A single aspartate, set in a loop among helices rich in lysine, marks the site examined here on ribosomal protein L30E from Oscillospiraceae. The binder was a nanobody of 121 residues, numbered sequentially along its chain. Every structure and effect on binding below was a computed estimate, and none was measured.

Target sequence: MSVSKEKLFGLLTICRKAGRMTMGFDSVKESILTDKAKAVFLASDISAKTEKEVRFFADQKAVPVHCIDATIAEIEFSVGRKAGVIGICDEGFAKKLTELIG

Starting nanobody: QVQLQESGGGLVQAGGSLRLSCAASGRTISNYNMGWYRQAPGKERELVATINFLGNTYYADSVRGRFTIARDNAKNTVYLQMNSLNPEDTAVYYCNALEVPLEDYDVYLYWGQGTQVTVSS

Co-folded model of the target and the binder:
């Protein structure tokens, strides 16, 4: 695991602790549709079907969607639960996560 | 600012064990993600093990089953127990700490000075 990925995982862990994260397709979809999600992040091993569905809802609400260089298993280390889809419900965290992956 | 000091390195025969310590000062580490990295001559620094503040651990494949990371928040210290050492484990081992202050959301990574581990034969 690179130092870049360690920074990404550390930020995800802190975002979870701050209560500014939703995890899993259903919860993230709800956060998009209720205007809480500021950005969505996808695991590298998410199915194409799930990615398409997430992008469909996110596009309707102009919520950016980003892929991260981390598998569902790697994300589980950071957030304590398997999640292929992560919604970030805080503009500050969303901005910093986007900067880390860009 | 957190400051990190590693100790416990040295020369050990193949098959032997060492325990590394990383003493933190300046801040308590209970809310930090802590880790151990290593760097052999001519190679890039690589992750060995991490333990986050939720207690979840991660190990590189090359050390899984042989190394154990642990934290002792009361002593403000992180340990790396290294068993069944082989010459490929020879490297300088660095402790690190990761902080994300809520004020600016920047990711800060603090490094120790490193401790040498040499595995002979």
């Amino acid at each position: 695991m690179s130092v870049s990925k360690e920074k990404l995982f550390g930020l995800l862990t802190i975002c979870r602790k701050a209560g500014r994260m939703t995890m899993g397709f259903d919860s993230v979809k709800e956060s998009i549709l209720t205007d809480k999600a500021k950005a969505v992040f996808l695991a590298s091993d998410i199915s194409a079907k799930t990615e398409k569905e997430v992008r469909f809802f996110a596009d309707q609400k102009a919520v950016p969607v980003h892929c991260i260089d981390a598998t569902i298993a790697e994300i589980e280390f950071s957030v304590g639960r398997k999640a292929g889809v992560i919604g970030i419900c805080d503009e500050g965290f969303a901005k910093k996560l986007t900067e880390l992956i860009g | 600012q957190v400051q990190l000091q590693e100790s416990g390195g040295g020369l050990v025969q193949a098959g032997g064990s060492l325990r590394l310590s990383c003493a933190a000062s300046g801040r308590t580490i209970s809310n930090y993600n802590m880790g151990w990295y290593r760097q052999a001559p001519g190679k890039e620094r690589e992750l060995v093990a991490t333990i986050n503040f939720l207690g979840n651990t991660y190990y590189a494949d090359s050390v899984r089953g042989r190394f154990t990371i642990a934290r002792d928040n009361a002593k403000n210290t992180v340990y790396l127990q290294m068993n069944s050492l082989n010459p490929e484990d020879t490297a300088v081992y660095y402790c690190n700490a990761l902080e994300v202050p809520l004020e600016d959301y920047d990711v800060y990574l603090y490094w120790g000075q490193g401790t040498q581990v040499t595995v002979s034969s």

## Variant 1: Y58S, L102I and Y105S

Two binder tyrosines, in CDR2 and CDR3, became serines, and a CDR3 leucine became isoleucine. The starting design had no reliable pose, so the old residues had no known partners. The prediction placed this variant below the start. It also lacked a reliable pose, leaving no contacts to explain the decline.

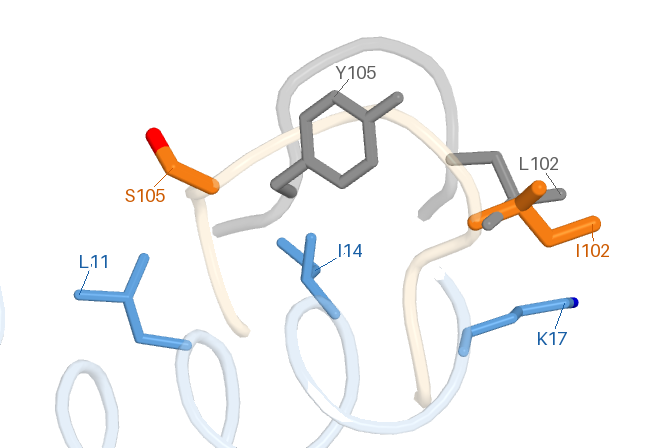
Y105S and L102I near target L11, I14 and K17, with the old binder laid onto the new pose, old side chains in gray, new ones in orange and target residues in blue. These views use one predicted model apiece and draw its polar contacts as dashes; only those that persist from model to model count as bonds in the text.

## Variant 2: S30G

This change removed the side chain of a CDR1 serine whose contacts were likewise unknown. It seemed not to matter for predicted binding. The pose stayed uncertain, and the starting design was kept.

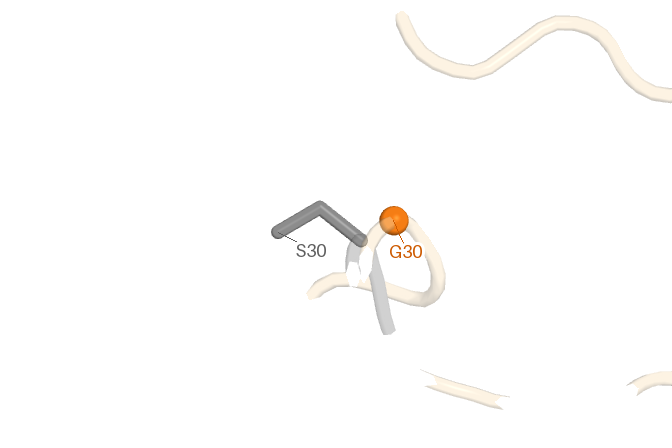
S30G, with no target residue close enough to be drawn.

## Variant 3: N96H and V107I

Two CDR3 residues, neither with an established partner, were enlarged. The mutant was expected to bind more tightly than the start, and both changes were carried forward.

A credible pose now emerged. H96 lay against target E6 and hydrogen-bonded to it, while I107 rested on target K7 and L100. Isoleucine's extra carbon may have helped it reach the leucine and the nonpolar stem of the lysine, though the two changes could not be judged separately.

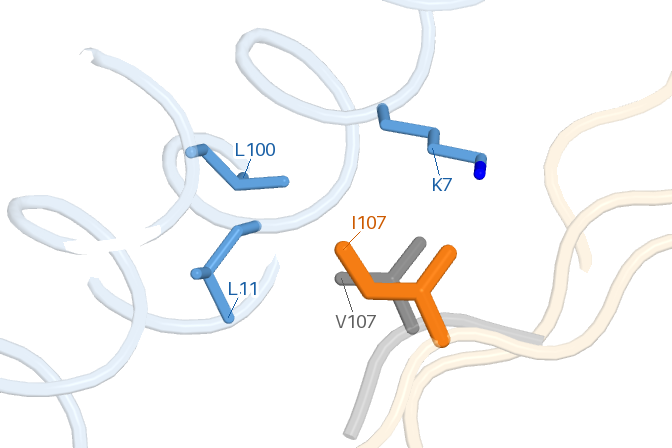
V107I beside target K7, L11 and L100.

## Variant 4: N33R and D106I

In CDR1, N33 had only grazed target G10 and T13, while D106 in CDR3 had formed a salt bridge with target K96. Following these changes, the complex showed impaired binding in the model, and both were dropped.

The pose became uncertain again. Isoleucine cannot pair with a lysine's charge, and arginine may have been too long for the space beside the helix. Either could have been responsible.

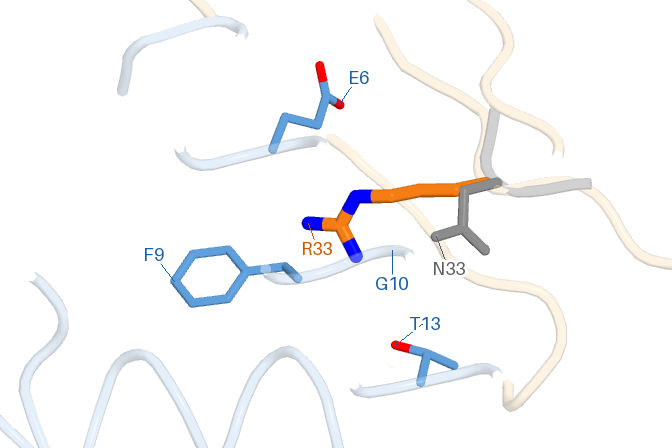
N33R near target E6, F9, G10 and T13.

## Variant 5: F53L, L98V and L102V

Three nonpolar side chains were made smaller. F53 in CDR2 had covered target T13, I14 and K17. In CDR3, L98 had lain against target E6 and K7, and L102 against I14. The variant probably bound worse, by the prediction, and was set aside.

No dependable pose remained. Trimming three contacts along one helix plausibly cost too much packing, but no single change could be blamed.

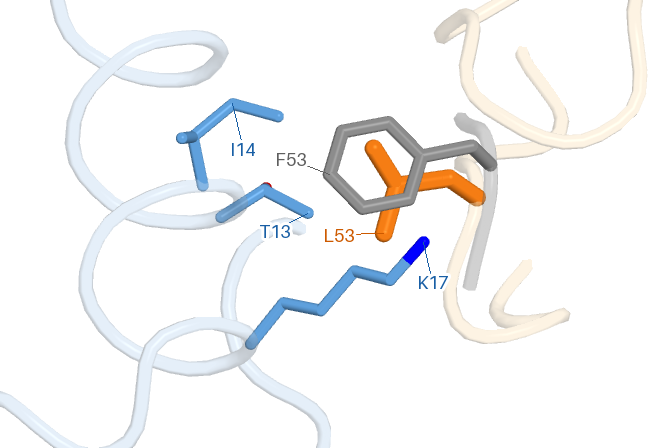
F53L beside target T13, I14 and K17.

## Variant 6: N52T, F53A and H96N

In CDR2, N52 had touched target T13 and hydrogen-bonded to the backbone of S78, and F53 had covered T13, I14 and K17. H96, which had bonded to target E6, reverted to asparagine. The model ranked this variant above the best design so far, and it took over.

T52 now leaned on target F77, and the backbones of A53 and S30 both hydrogen-bonded to target K17. Binder N33 and L54 gained contacts with target T13 and R16, respectively, while Y37 lost target V3 and I107 lost target L100. N96 kept the bond to E6, so histidine was not needed for it. Removing the bulky ring may have let the loops settle around K17, although the gain belonged to the set.

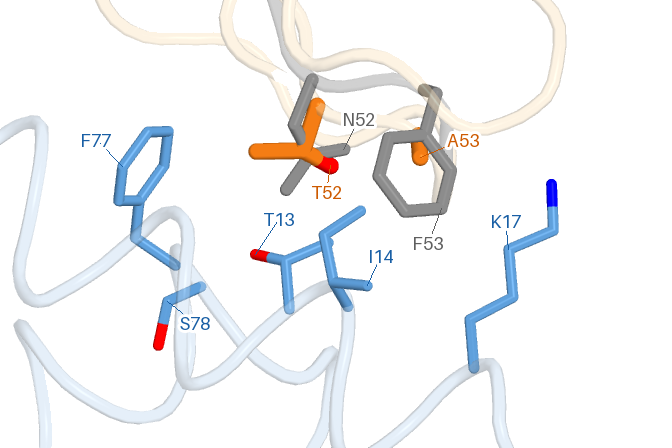
F53A and N52T among target T13, I14, K17, F77 and S78.

## Variant 7: Y105Q

Y105 in CDR3 had hydrogen-bonded to target D90, the site's aspartate, and stretched across D90, G92, F93 and K96. Glutamine here seemed to hurt predicted binding badly, and the tyrosine stayed.

The model could no longer place the binder with confidence. Glutamine can donate a hydrogen bond, but it probably lacked the reach and flat surface to engage D90 while covering G92 and F93.

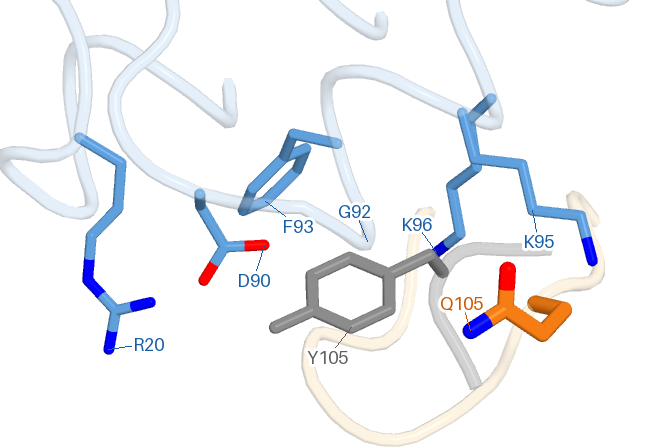
Y105Q near target R20, D90, G92, F93, K95 and K96.

## Variant 8: N56G

N56 in CDR2 had rested against target F77. The glycine mutant was expected to bind more tightly than the best design so far, and it was adopted.

G56 scarcely reached F77, so the contacts did not explain the gain. Glycine may have eased a turn in the loop, or spared a polar amide from sitting against an aromatic ring.

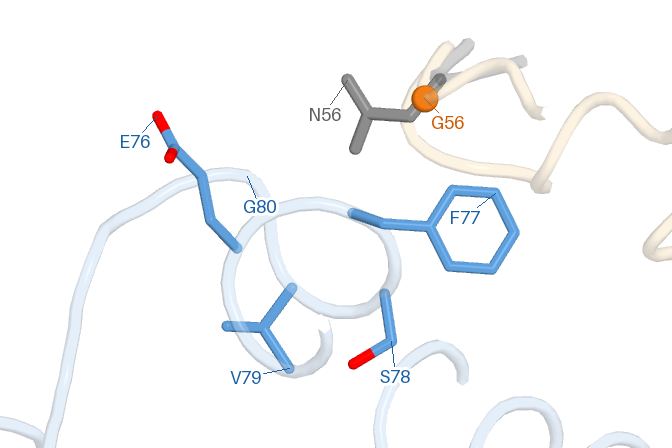
N56G near target E76, F77, S78, V79 and G80.

## Variant 9: L54Y and Y105D

L54 in CDR2 had nestled among target T13, R16, K17 and V79. Y105 had hydrogen-bonded to target R20 and D90 and covered G92, F93 and K96. With both replaced, modelled binding was severely impaired, and neither change was kept.

Y54 retained the leucine's partners, adding target G80 and a bond to the K17 backbone, but D105 only brushed K96. Binder T52 and D104 gained hydrogen bonds, while S30 and A53 lost theirs to K17 and D106 lost its salt bridge. A short, negative side chain was probably a poor match for target D90, though the larger ring at 54 may also have disturbed its neighbors.

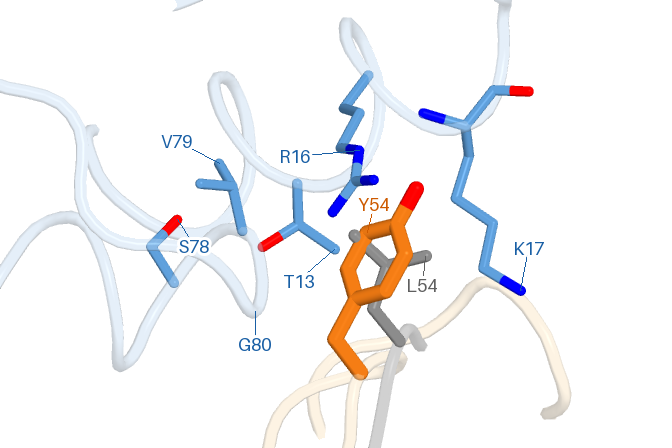
L54Y among target T13, R16, K17, S78, V79 and G80.

## Variant 10: I107K

I107 in CDR3 had sat against target K7 and L11. The lysine variant probably bound far worse, according to the model, and was discarded.

It had no trustworthy pose. The likely reason was that a positive charge had been placed beside a target lysine and a leucine, where a nonpolar side chain had suited both.

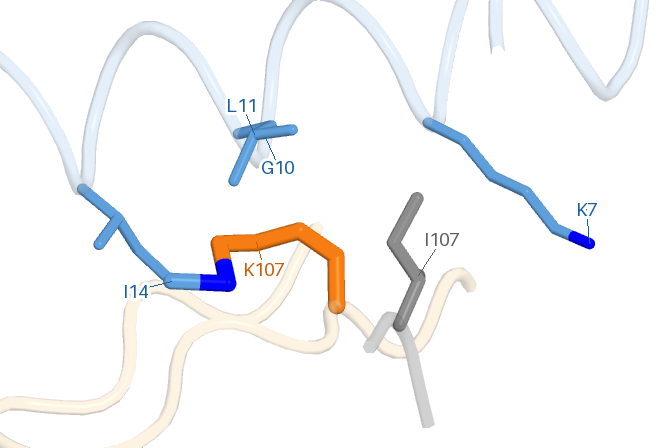
I107K near target K7, G10, L11 and I14.

## Variant 11: L54A, V100M and Y105Q

L54 had contacted target T13, R16, K17 and V79, and binder V100 in CDR3 had touched target L11 and I14. Y105 had held its place at target R20, D90, G92, F93 and K96. The prediction put this variant far below the best design so far, which was retained.

The pose was again unreliable. Y105Q had already caused a large predicted loss alone, so the result said little about the other two changes.

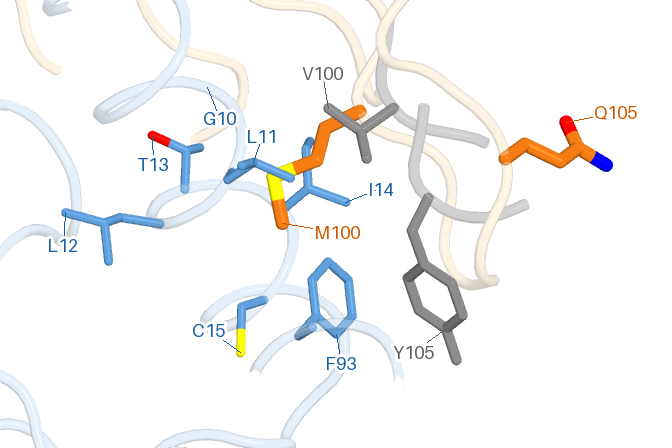
Y105Q and V100M, with the variant laid onto the earlier design's pose, near target G10, L11, L12, T13, I14, C15 and F93.

## Variant 12: N33Q

N33 had rested on target T13, and glutamine lengthened it by one carbon. The change seemed to hurt predicted binding and was not kept.

Q33 bonded to the backbone of target E6 instead of touching T13, and binder A53 lost its bond to target K17. The longer side chain may have nudged CDR2 out of place, so a new hydrogen bond brought no net benefit.

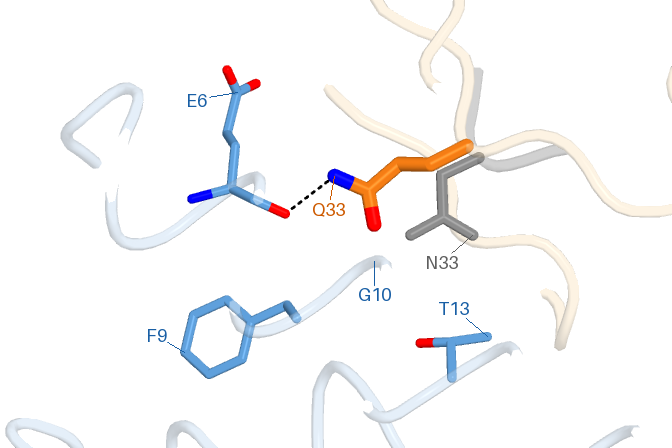
N33Q beside target E6, F9, G10 and T13.

## Variant 13: Y58L

Y58 in CDR2 had touched target M1 and F77. The leucine mutant was predicted to bind more tightly and became the best design so far.

L58 kept only the F77 contact. A compact, nonpolar side chain may have fitted that ring more comfortably, but the contacts alone did not account for the improvement.

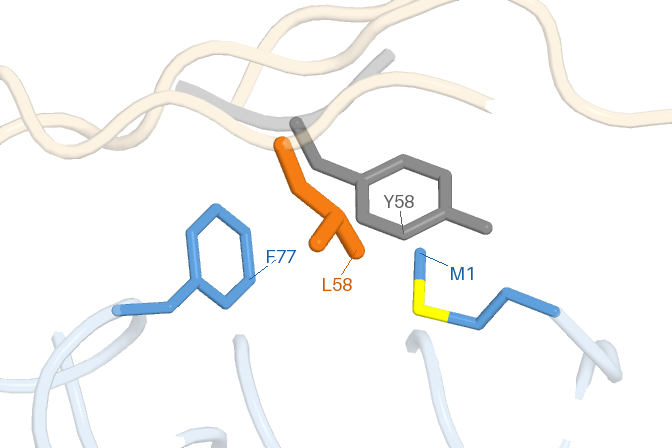
Y58L beside target M1 and F77.

## Variant 14: T52N and L98V

T52 had leaned on target F77, and L98 had spanned target E6, K7 and G10. Following these changes, computed binding fell sharply, and both were rejected.

N52 touched T13 and F77 and bonded to the F77 backbone, while V98 reached only E6. Binder Y37, I107 and L109 picked up contacts with target E6, L100 and K7, respectively. Both variants carrying L98V had now fared worse, hinting that valine was too short, though it was never tested alone.

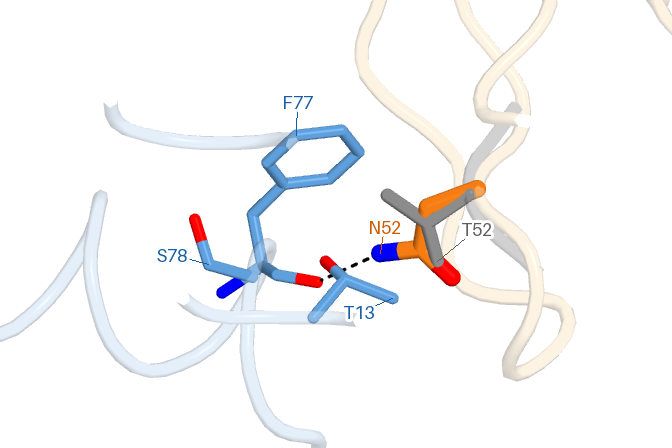
T52N near target T13, F77 and S78.

## Variant 15: Y105R and L109I

Y105 had bonded to target D90 and covered G92, F93 and K96, while L109 in CDR3 had just skimmed target V3, E6 and K7. The model suggested that this variant probably bound better, and both changes were carried forward.

R105 formed a salt bridge with D90 and still lay over G92 and F93, despite the like charge of target R20 nearby. I109 settled against target K7, which L98 no longer touched. Arginine plausibly supplied the reach and flat surface that glutamine and aspartate lacked, along with a charge complementary to D90. I109 may have shared in the gain.

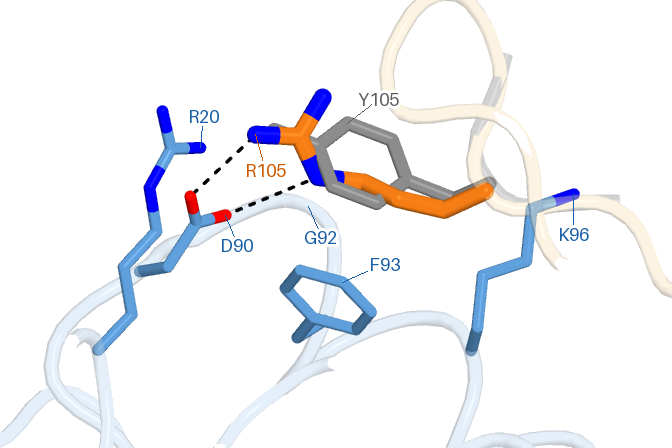
Y105R among target R20, D90, G92, F93 and K96.

## Variant 16: T50I, L54F and L102I

T50 in CDR2 had touched target F77, L54 had contacted T13, R16, K17 and V79, and L102 had lain on A18 and F93. The prediction ranked this variant far below the best design so far, and it was dropped.

I50 added target M1 and E6, F54 kept the leucine's partners, and I102 lost A18. Binder N33, Y37 and L58 gained contacts, but S30 lost its bond to target K17. That bond had also vanished in the L54Y variant, suggesting that a ring at 54 crowded the area, although neither aromatic change was isolated.

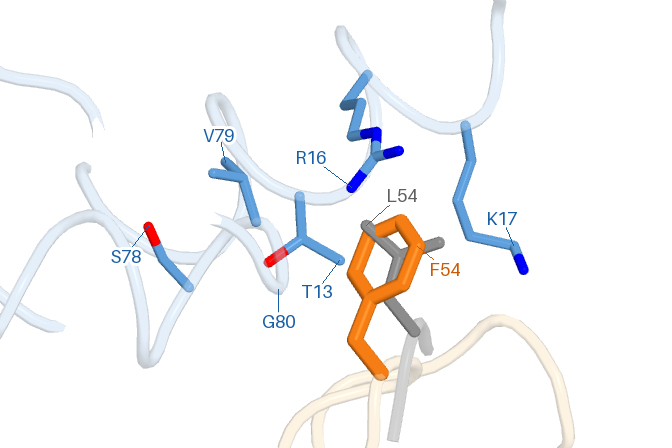
L54F among target T13, R16, K17, S78, V79 and G80.

## Variant 17: G56D, L98P and D104F

G56 had lightly touched target F77, L98 had rested on target E6, and D104 in CDR3 had grazed target K96. Together, the changes seemed very damaging to predicted binding, and none was kept.

No convincing pose was found. Proline may have distorted CDR3, aspartate undid the favorable glycine, and phenylalanine removed a negative charge near a lysine. Their effects could not be separated.

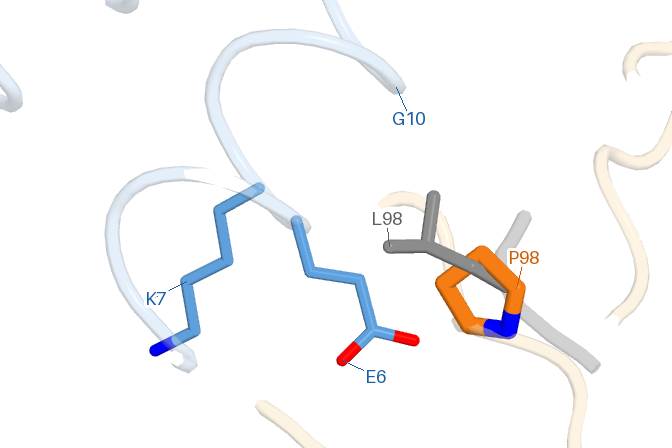
L98P near target E6, K7 and G10, with the variant laid onto the earlier design's pose.

## The resulting design

Variant 15 was the best overall, with a confidently modelled interface and far better predicted binding than the start. It carried N52T, F53A, N56G, Y58L, Y105R, V107I and L109I.

Final nanobody: QVQLQESGGGLVQAGGSLRLSCAASGRTISNYNMGWYRQAPGKERELVATITALGGTLYADSVRGRFTIARDNAKNTVYLQMNSLNPEDTAVYYCNALEVPLEDRDIYIYWGQGTQVTVSS

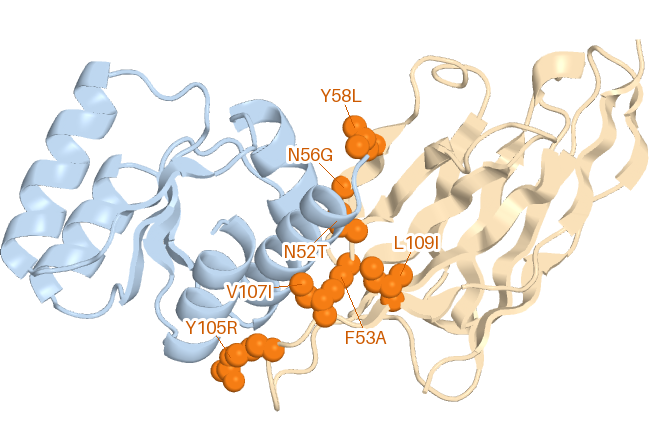
The whole final complex, with the target in pale blue, the binder in pale orange and side chains that differ from the start as orange spheres.

## What this target wants

In CDR3, the predictions favored a long side chain at binder position 105, arginine or tyrosine, that could bond to target D90 while covering G92 and F93. Beside it, acidic D106 paired with target K96. Nonpolar L98, V100, L102, I107 and I109 lined the target helix running from E6 to A18, while N96 and framework Y37 hydrogen-bonded to E6.

In the other loops, the favored arrangement held target K17 through binder N31 and the backbones of S30 and A53, with leucine at 54 and a short asparagine at 33 against target T13. Target F77 was met by modest side chains, T50, T52 and L58, with glycine nearby at 56.

The clearest changes to avoid, each predicted to be harmful alone, were glutamine at 105, lysine at 107 and glutamine at 33. Aspartate at 105, rings at 54 and valine or proline at 98 were also suspect, though seen only in combination. Added contacts often came with poorer predictions, and the favored designs preserved the hold on both K17 and D90.